User: How can an antibody grip a site where greasy side chains, charged groups and exposed backbone lie side by side across helices and loops? The target is a DUF1871 domain-containing protein from Bdellovibrio, possibly just one domain of it.

Target: MSDQTGYKEVLENLRRYLQHWDPVGVIPNLIKDGHAPSEYDSYAGPLYTLLASGASEEKVEEHLKQCLKYMGLHYVEKRDRAMAKSLHTYFKNSGF

Starting Fv: VH: EVKLLESGGGLVKPGGSLKLSCTASGILFRYYLMSWVRQIPEKRLEWVASINKYGEAKYPDSVAGRFTISRDNVRNILYLQMSSLRSEDTALYYCARLGFKDYWGQGTLVTVSS VL: DIVMTQAAFSNPVTLGTSASISCRSTKSLETYLGDFNLYWYLQKPGQSPQLLIYQGSRRASGVPNRFSSSGSGTDFTLRISRVEAEDVGVYYCAQNDDMRYTFGGGTKLEIK

This is the structural model for those sequences.
Amino acid sequence: MSDQTGYKEVLENLRRYLQHWDPVGVIPNLIKDGHAPSEYDSYAGPLYTLLASGASEEKVEEHLKQCLKYMGLHYVEKRDRAMAKSLHTYFKNSGF
Amino acid sequence: EVKLLESGGGLVKPGGSLKLSCTASGILFRYYLMSWVRQIPEKRLEWVASINKYGEAKYPDSVAGRFTISRDNVRNILYLQMSSLRSEDTALYYCARLGFKDYWGQGTLVTVSS
Amino acid sequence: DIVMTQAAFSNPVTLGTSASISCRSTKSLETYLGDFNLYWYLQKPGQSPQLLIYQGSRRASGVPNRFSSSGSGTDFTLRISRVEAEDVGVYYCAQNDDMRYTFGGGTKLEIK
Repeated sequence: MSDQTGYKEVLENLRRYLQHWDPVGVIPNLIKDGHAPSEYDSYAGPLYTLLASGASEEKVEEHLKQCLKYMGLHYVEKRDRAMAKSLHTYFKNSGF
Repeated sequence: EVKLLESGGGLVKPGGSLKLSCTASGILFRYYLMSWVRQIPEKRLEWVASINKYGEAKYPDSVAGRFTISRDNVRNILYLQMSSLRSEDTALYYCARLGFKDYWGQGTLVTVSS
Repeated sequence: DIVMTQAAFSNPVTLGTSASISCRSTKSLETYLGDFNLYWYLQKPGQSPQLLIYQGSRRASGVPNRFSSSGSGTDFTLRISRVEAEDVGVYYCAQNDDMRYTFGGGTKLEIK
């Protein structure tokens, strides 16, 4: 970690990506009900660690498959492959 | 506040049937994997059923074919239909949301005895 | 099926000292990601179980940092530093593979 402020910003952006991904489907209802959209916060740290290790897009996709298994959900190729690509591209371009 | 409340336990004869219910409040029930976990007094925890938001269910061999988990996503109720009950099914049955953030009920007691 | 094995009792400990609880699985719990499909639960007397550790080493919300888990492959250890009276109970390891859970037999923590 070369910049603590940069780390926190990247971690927050990863949370935003996970909230957009929302495979459980709860984020819109949490926001509507006035709750923090924190459903996926526990997943952000492991994702950062993976990306910081230089993981390929394919390994990010496998990471999302494992997350879906923890949630008891199916892998959905179009949604989940696109999210893996987005995460990989974001982190590669972030300079961290 | 999340609350899971089990009901439907009681005394039943071997070979009998019983249906457990678990009412969920304070969570968006229809989205989550839900489970039943039982505990024989002074013994280990044993998972007995899970059902995901798609309605797909999994069971261990010890109860497969005898127990059926189901859910009513309108009323936020989780069910466990038990049939062909045996004395070894005697246990406290917990309704639970397992995972990285867990919630457990207090359990409902099922006693299978002659 | 994956079998999770624990000793029924820990070595008794004095309050304020450390305790270790072991768990062994019949199959490697390592995921493709290098973390582990391992959970630790505590069941205090008269209470429902509660999650302590998930994903091999991560503490659940509200769990103090004196609880930690380590290990690799099939052998795992929960360590409790500075044991307190409130830590009394039965500790279960567990695994989750594709909606199927398996719990260990539980290890009772005893205080001298």

Reply: It has to cover the nonpolar surface while finding partners for the polar groups it buries. All structures and effects on binding here are computed, not measured in an experiment. Numbering runs sequentially along each chain, and antibody residues are marked VH or VL. Each mutant is compared with the parent, the best design so far.

User: What does VH Y31->R do in CDR-H1?

Reply: Predicted binding is about the same, so the parent stays. The tyrosine lies against target V24, G25 and V26 and hydrogen-bonds to N29; arginine keeps only the valines. VH K53 also loses its hydrogen bonds to the target backbone, while VL Y32 gains contacts with target H63 and Q66, which may compensate.

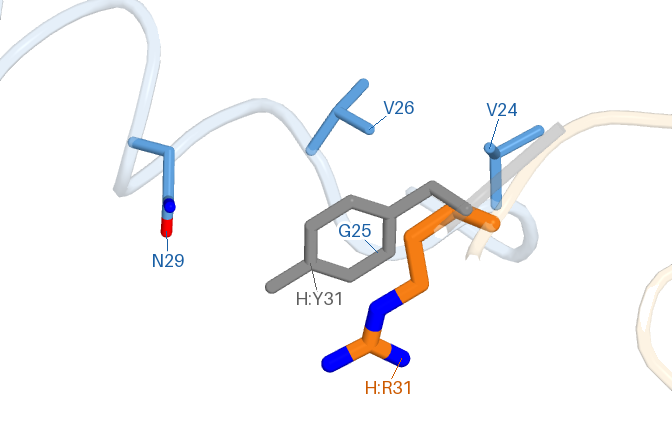
VH Y31->R beside target V24, G25, V26 and N29, with the old side chain gray, the new one orange and target residues blue. Only one of the repeated predictions is pictured each time, with dashes for its possible hydrogen bonds; some don't hold up in repeat predictions, and the text doesn't count them.

User: And VL R58->H, in CDR-L2?

Reply: The modelled interface deteriorates. Arginine rests against target P46, and the shorter histidine may not reach it. That is tentative, because the mutant cannot be placed reliably on the target.

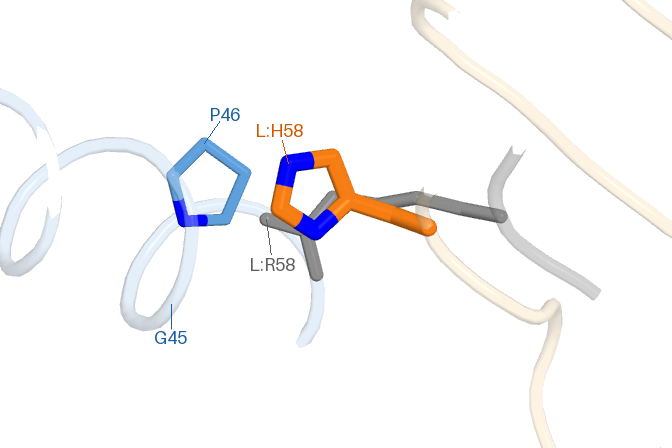
VL R58->H near target G45 and P46.

User: What about VH F100->N in CDR-H3?

Reply: It is predicted to be harmless, though no gain, and is not kept. The phenylalanine ring meets target Y43 and Y70, whereas asparagine only grazes Y43. The salt bridge from VH R97 to target E39 also goes, and a new hydrogen bond from VL D35 to target Y70 may offset some of the loss.

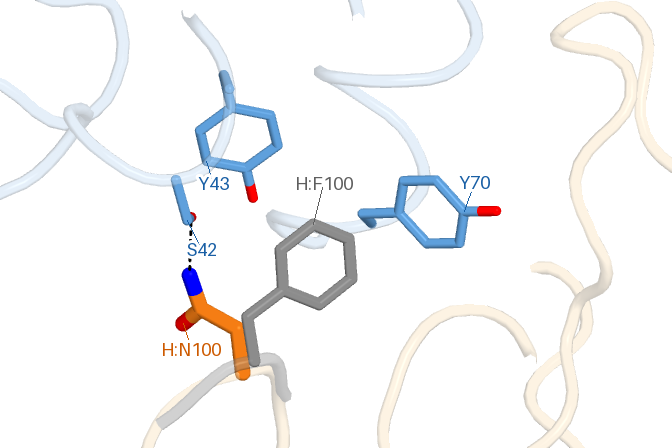
VH F100->N with target S42, Y43 and Y70.

User: How does VH R30->G fare in CDR-H1?

Reply: Expected affinity hardly moves, and the parent stands. Arginine merely brushes target N29 and glycine makes no lasting contact, so this side chain seems to contribute little.

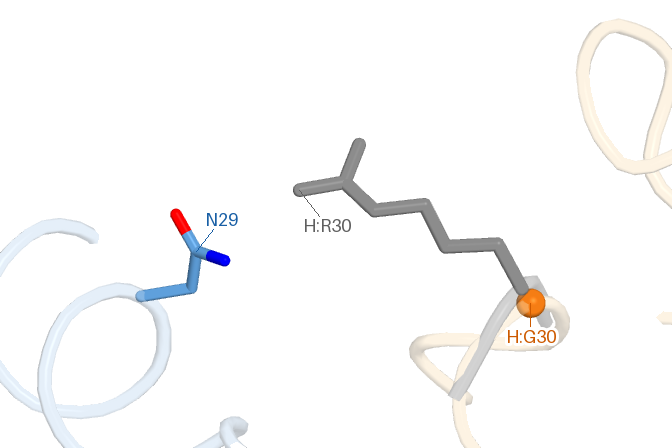
VH R30->G near target N29.

User: And VH Y32->W, in the same loop?

Reply: Predicted binding is far weaker. Tyrosine fits against target V24, V26 and E39 and hydrogen-bonds to E39. Tryptophan is bulkier and lacks the hydroxyl, so it plausibly spoils that fit, though its binding arrangement is too uncertain to confirm this.

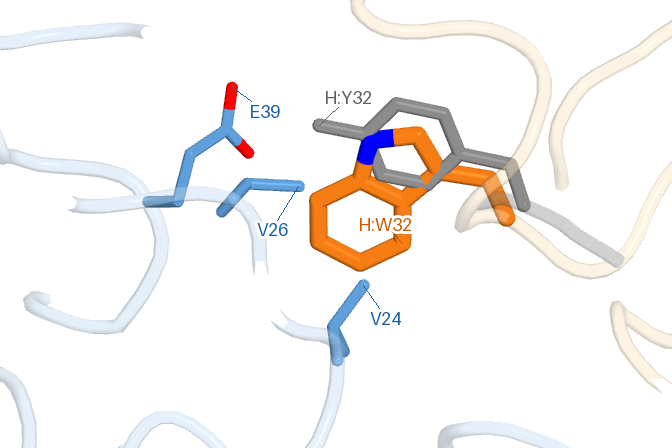
VH Y32->W with target V24, V26 and E39.

User: What happens with VH Y54->T in CDR-H2?

Reply: This mutation is expected to reduce affinity. The ring covers target L73 and H74, probably more surface than threonine can span. The mutant gives no dependable model to check that against.

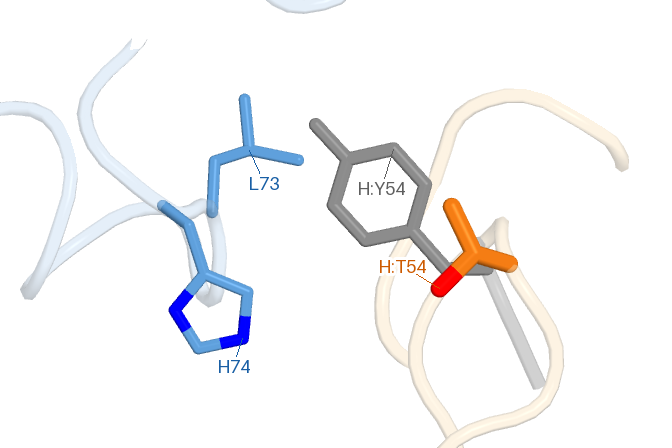
VH Y54->T beside target L73 and H74.

User: What of VL D35->S in CDR-L1?

Reply: The modelled interface is about as good as before, so the parent stays. Aspartate's faint contact with target Y70 disappears, and nearby VL L33 picks up target L50. The charge appears dispensable.

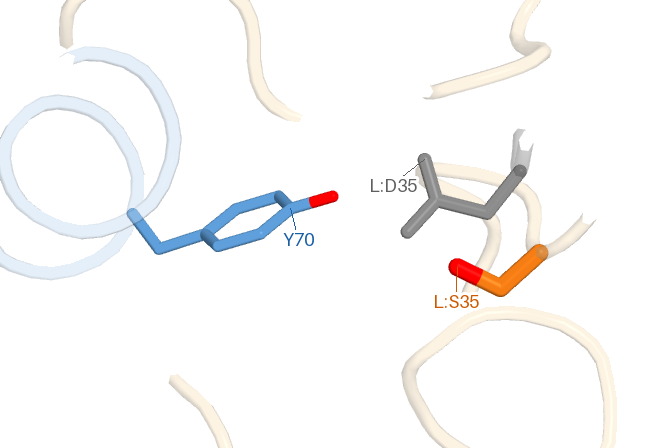
VL D35->S near target Y70.

User: And its neighbour, VL F36->A?

Reply: Predicted binding is essentially unchanged, and the mutation is not kept. Phenylalanine and alanine both only skim target Y70, suggesting that this ring does little at the interface.

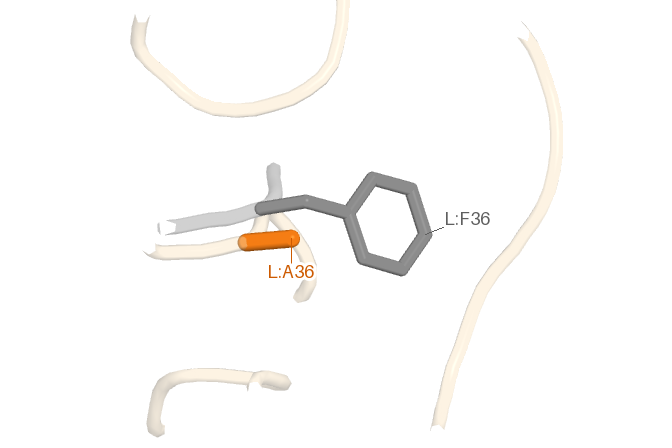
VL F36->A, with no target residue close enough to be drawn.

User: What does VH L33->Q do in CDR-H1?

Reply: It is predicted to be harmful. Leucine has only a glancing contact with target M71, and the mutant's placement is uncertain, so contacts do not explain the loss. Perhaps leucine helps support the surrounding loops.

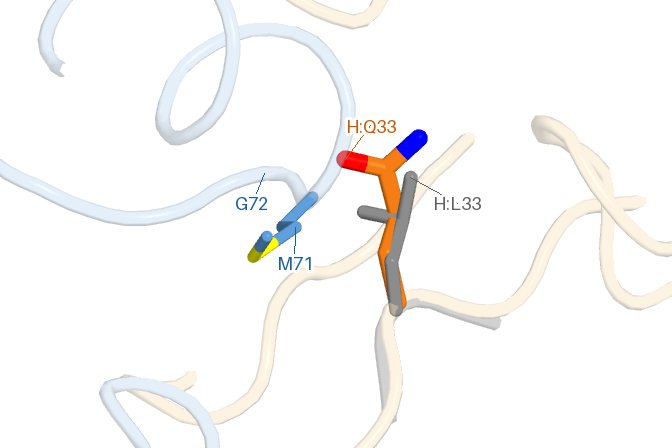
VH L33->Q near target M71 and G72.

User: How about VH G99->Q in CDR-H3?

Reply: The modelled interface improves, and this mutant becomes the parent. Glycine has no stable contact, while glutamine reaches target Y70 and M71. Next door, VH F100 shifts from target Y43 and Y70 to V24, E39 and M71, and the salt bridge between VH R97 and target E39 is lost. Filling space around M71 apparently outweighs that loss.

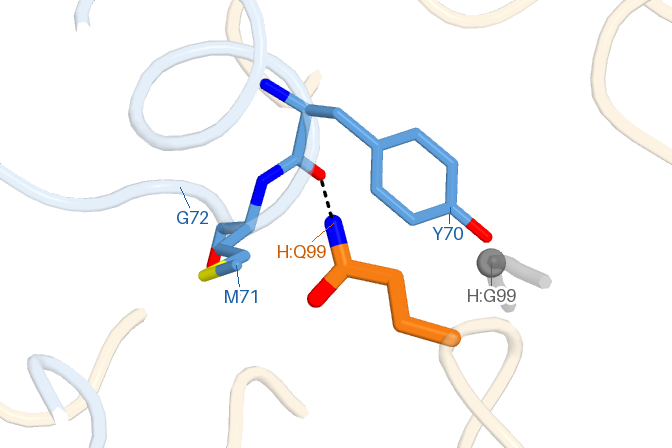
VH G99->Q with target Y70, M71 and G72.

User: What does VH Y31->T do on this parent?

Reply: It is expected to reduce affinity sharply. Threonine is probably too short to cover target V24, G25 and V26 or to reach N29 as tyrosine does, although no trustworthy arrangement emerges for the mutant.

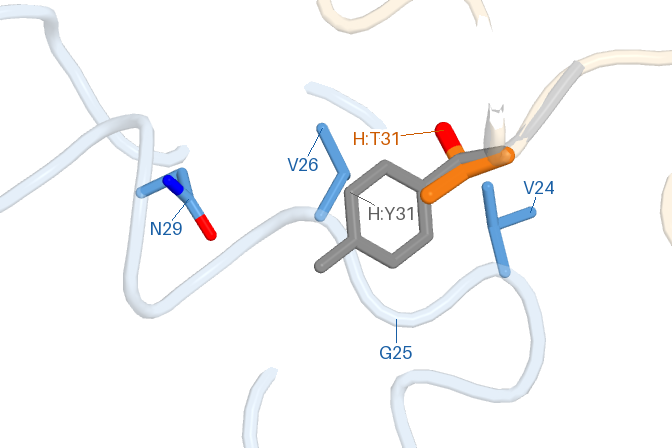
VH Y31->T beside target V24, G25, V26 and N29.

User: And VL T31->N, in CDR-L1?

Reply: Predicted binding is stronger, so it joins VH G99->Q in the parent. The threonine, which touches target Q66 in the starting design, no longer holds a steady contact, and neither does asparagine here. The contacts leave the gain unexplained.

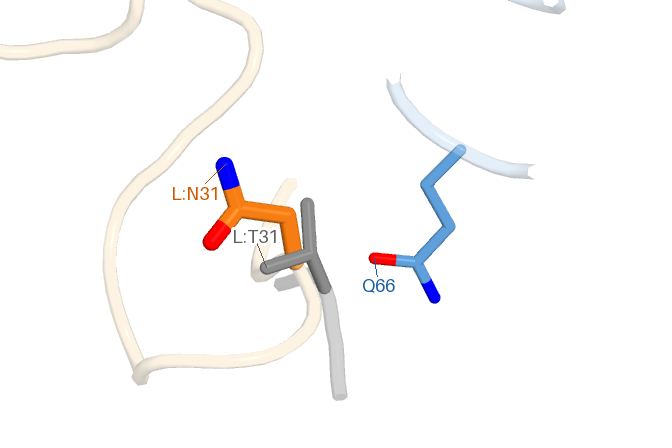
VL T31->N near target Q66.

User: How does VH Y31->R fare in this background?

Reply: Here the modelled interface deteriorates. Arginine retains only target V26, giving up V24, G25 and the hydrogen bond to N29. VH L28 also loses target L30, and a new contact between VL M99 and target G72 does not seem to make up the difference.

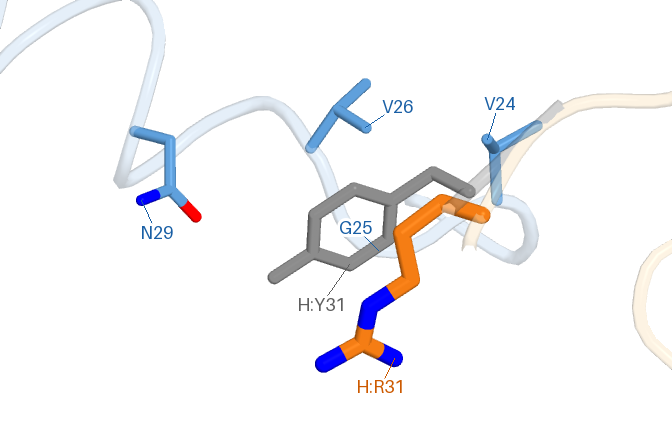
VH Y31->R with target V24, G25, V26 and N29.

User: And VH F100->N on the same parent?

Reply: Weaker binding is predicted. The ring sits against target V24, E39 and M71, while asparagine turns to hydrogen-bond with S42 and Y70. VH Q99 loses target M71, and VL D97 loses a salt bridge to target K69. Despite new VL contacts with target G45, Y70 and G72, the trade appears to be a poor one.

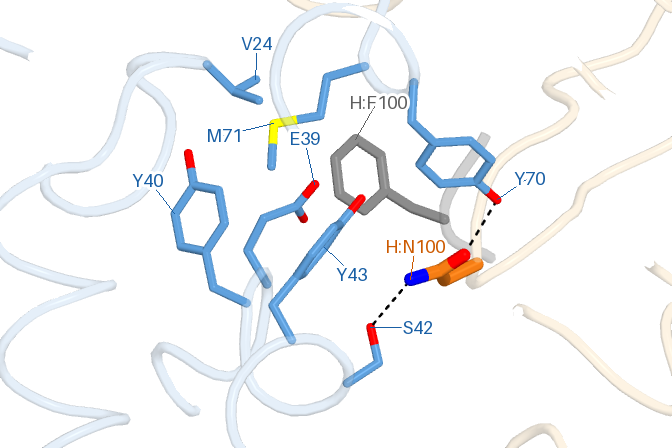
VH F100->N among target V24, E39, Y40, S42, Y43, Y70 and M71.

User: What about VL L33->A in CDR-L1?

Reply: It is predicted to be helpful and is carried into the parent. Leucine leans on target L50, whereas alanine has no persistent contact. Losing a contact does not itself explain a gain; possibly the smaller residue lets the antibody settle better elsewhere.

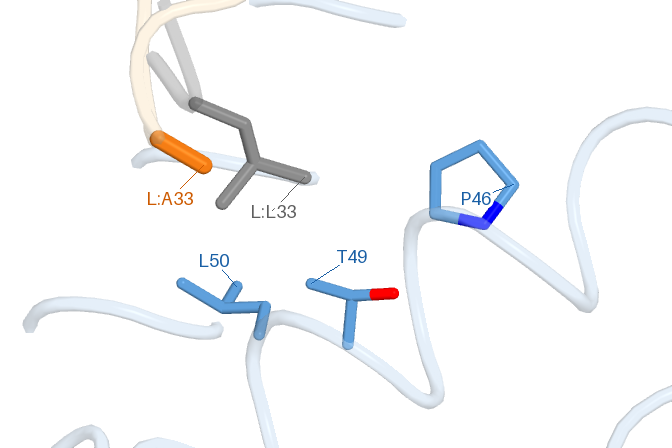
VL L33->A near target P46, T49 and L50.

User: With that alanine in place, what does VH F100->N do?

Reply: It is expected to lower affinity. Phenylalanine now nestles among target V24, E39, Y40, Y43 and M71, and asparagine exchanges these for hydrogen bonds to S42 and Y70. VH Q99 lets go of target M71, including its backbone, and VL Y54 loses a hydrogen bond to target S42, against gains elsewhere at T49, Y70 and G72. The ring seems to matter once it occupies this pocket, which would fit its being replaceable in the starting design.

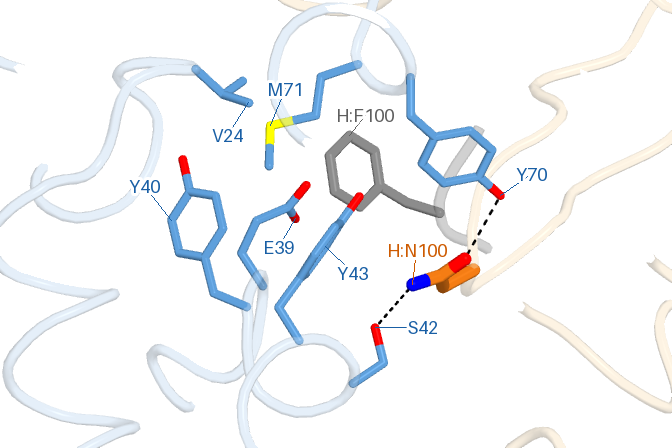
VH F100->N with target V24, E39, Y40, S42, Y43, Y70 and M71.

User: And VH Y31->R on this parent?

Reply: The prediction is weaker binding, so tyrosine stays. Arginine touches target G25 and V26 and hydrogen-bonds to the G25 backbone, but gives up V24 and N29. VH L28 loses target L30, and VL Y54 loses its bond to target S42. Arginine's long chain may partly mimic the ring, enough to break even only in the starting design.

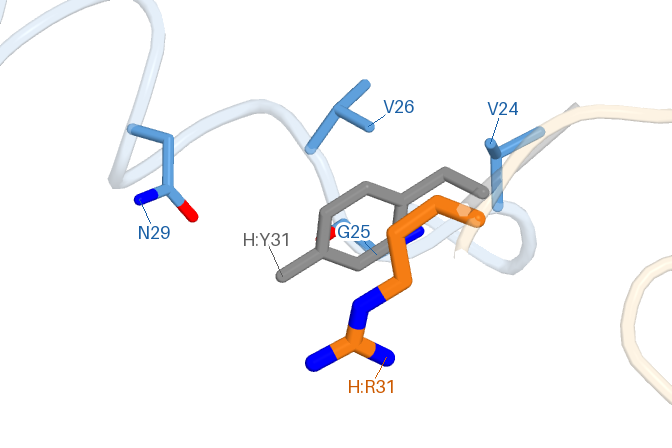
VH Y31->R beside target V24, G25, V26 and N29.

User: Which design comes out best overall?

Reply: The one carrying VH G99->Q/VL T31->N/VL L33->A. Its predicted binding is far stronger than that of the starting design, and its modelled interface is moderately confident.

Final Fv: VH: EVKLLESGGGLVKPGGSLKLSCTASGILFRYYLMSWVRQIPEKRLEWVASINKYGEAKYPDSVAGRFTISRDNVRNILYLQMSSLRSEDTALYYCARLQFKDYWGQGTLVTVSS VL: DIVMTQAAFSNPVTLGTSASISCRSTKSLENYAGDFNLYWYLQKPGQSPQLLIYQGSRRASGVPNRFSSSGSGTDFTLRISRVEAEDVGVYYCAQNDDMRYTFGGGTKLEIK

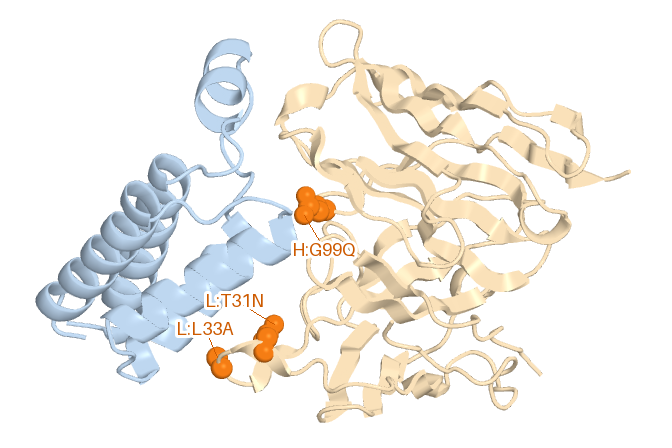
The whole final complex, with the target pale blue, the antibody pale orange and the side chains that differ from the start as orange spheres.

User: So what does this target want from a binder?

Reply: The predictions favor aromatic cover with well-placed polar groups. The target patch from V24 to N29 suits tyrosines at VH 31 and 32, which hydrogen-bond to N29 and E39. Target L73 and H74 suit the ring of VH Y54. Around target M71, the models favor glutamine at VH 99 to reach the backbone, with VH F100 filling the adjacent pocket.

On VL, they favor R58 against target P46, a small residue at 33 and asparagine at 31, which hydrogen-bonds to target Y70 in the final model. That model also has VH K53 bonding to the backbone of target P23 and V24, and VL D97 pairing with target K69, though neither position is tested by mutation.

The predictions argue against shrinking VH Y31 or Y54, enlarging VH Y32 to tryptophan, putting glutamine at VH 33 or histidine at VL 58, and trading the well-seated rings of VH Y31 and F100 for polar side chains. VH R30, VL D35 and VL F36 look tolerant of change, at least in the starting design.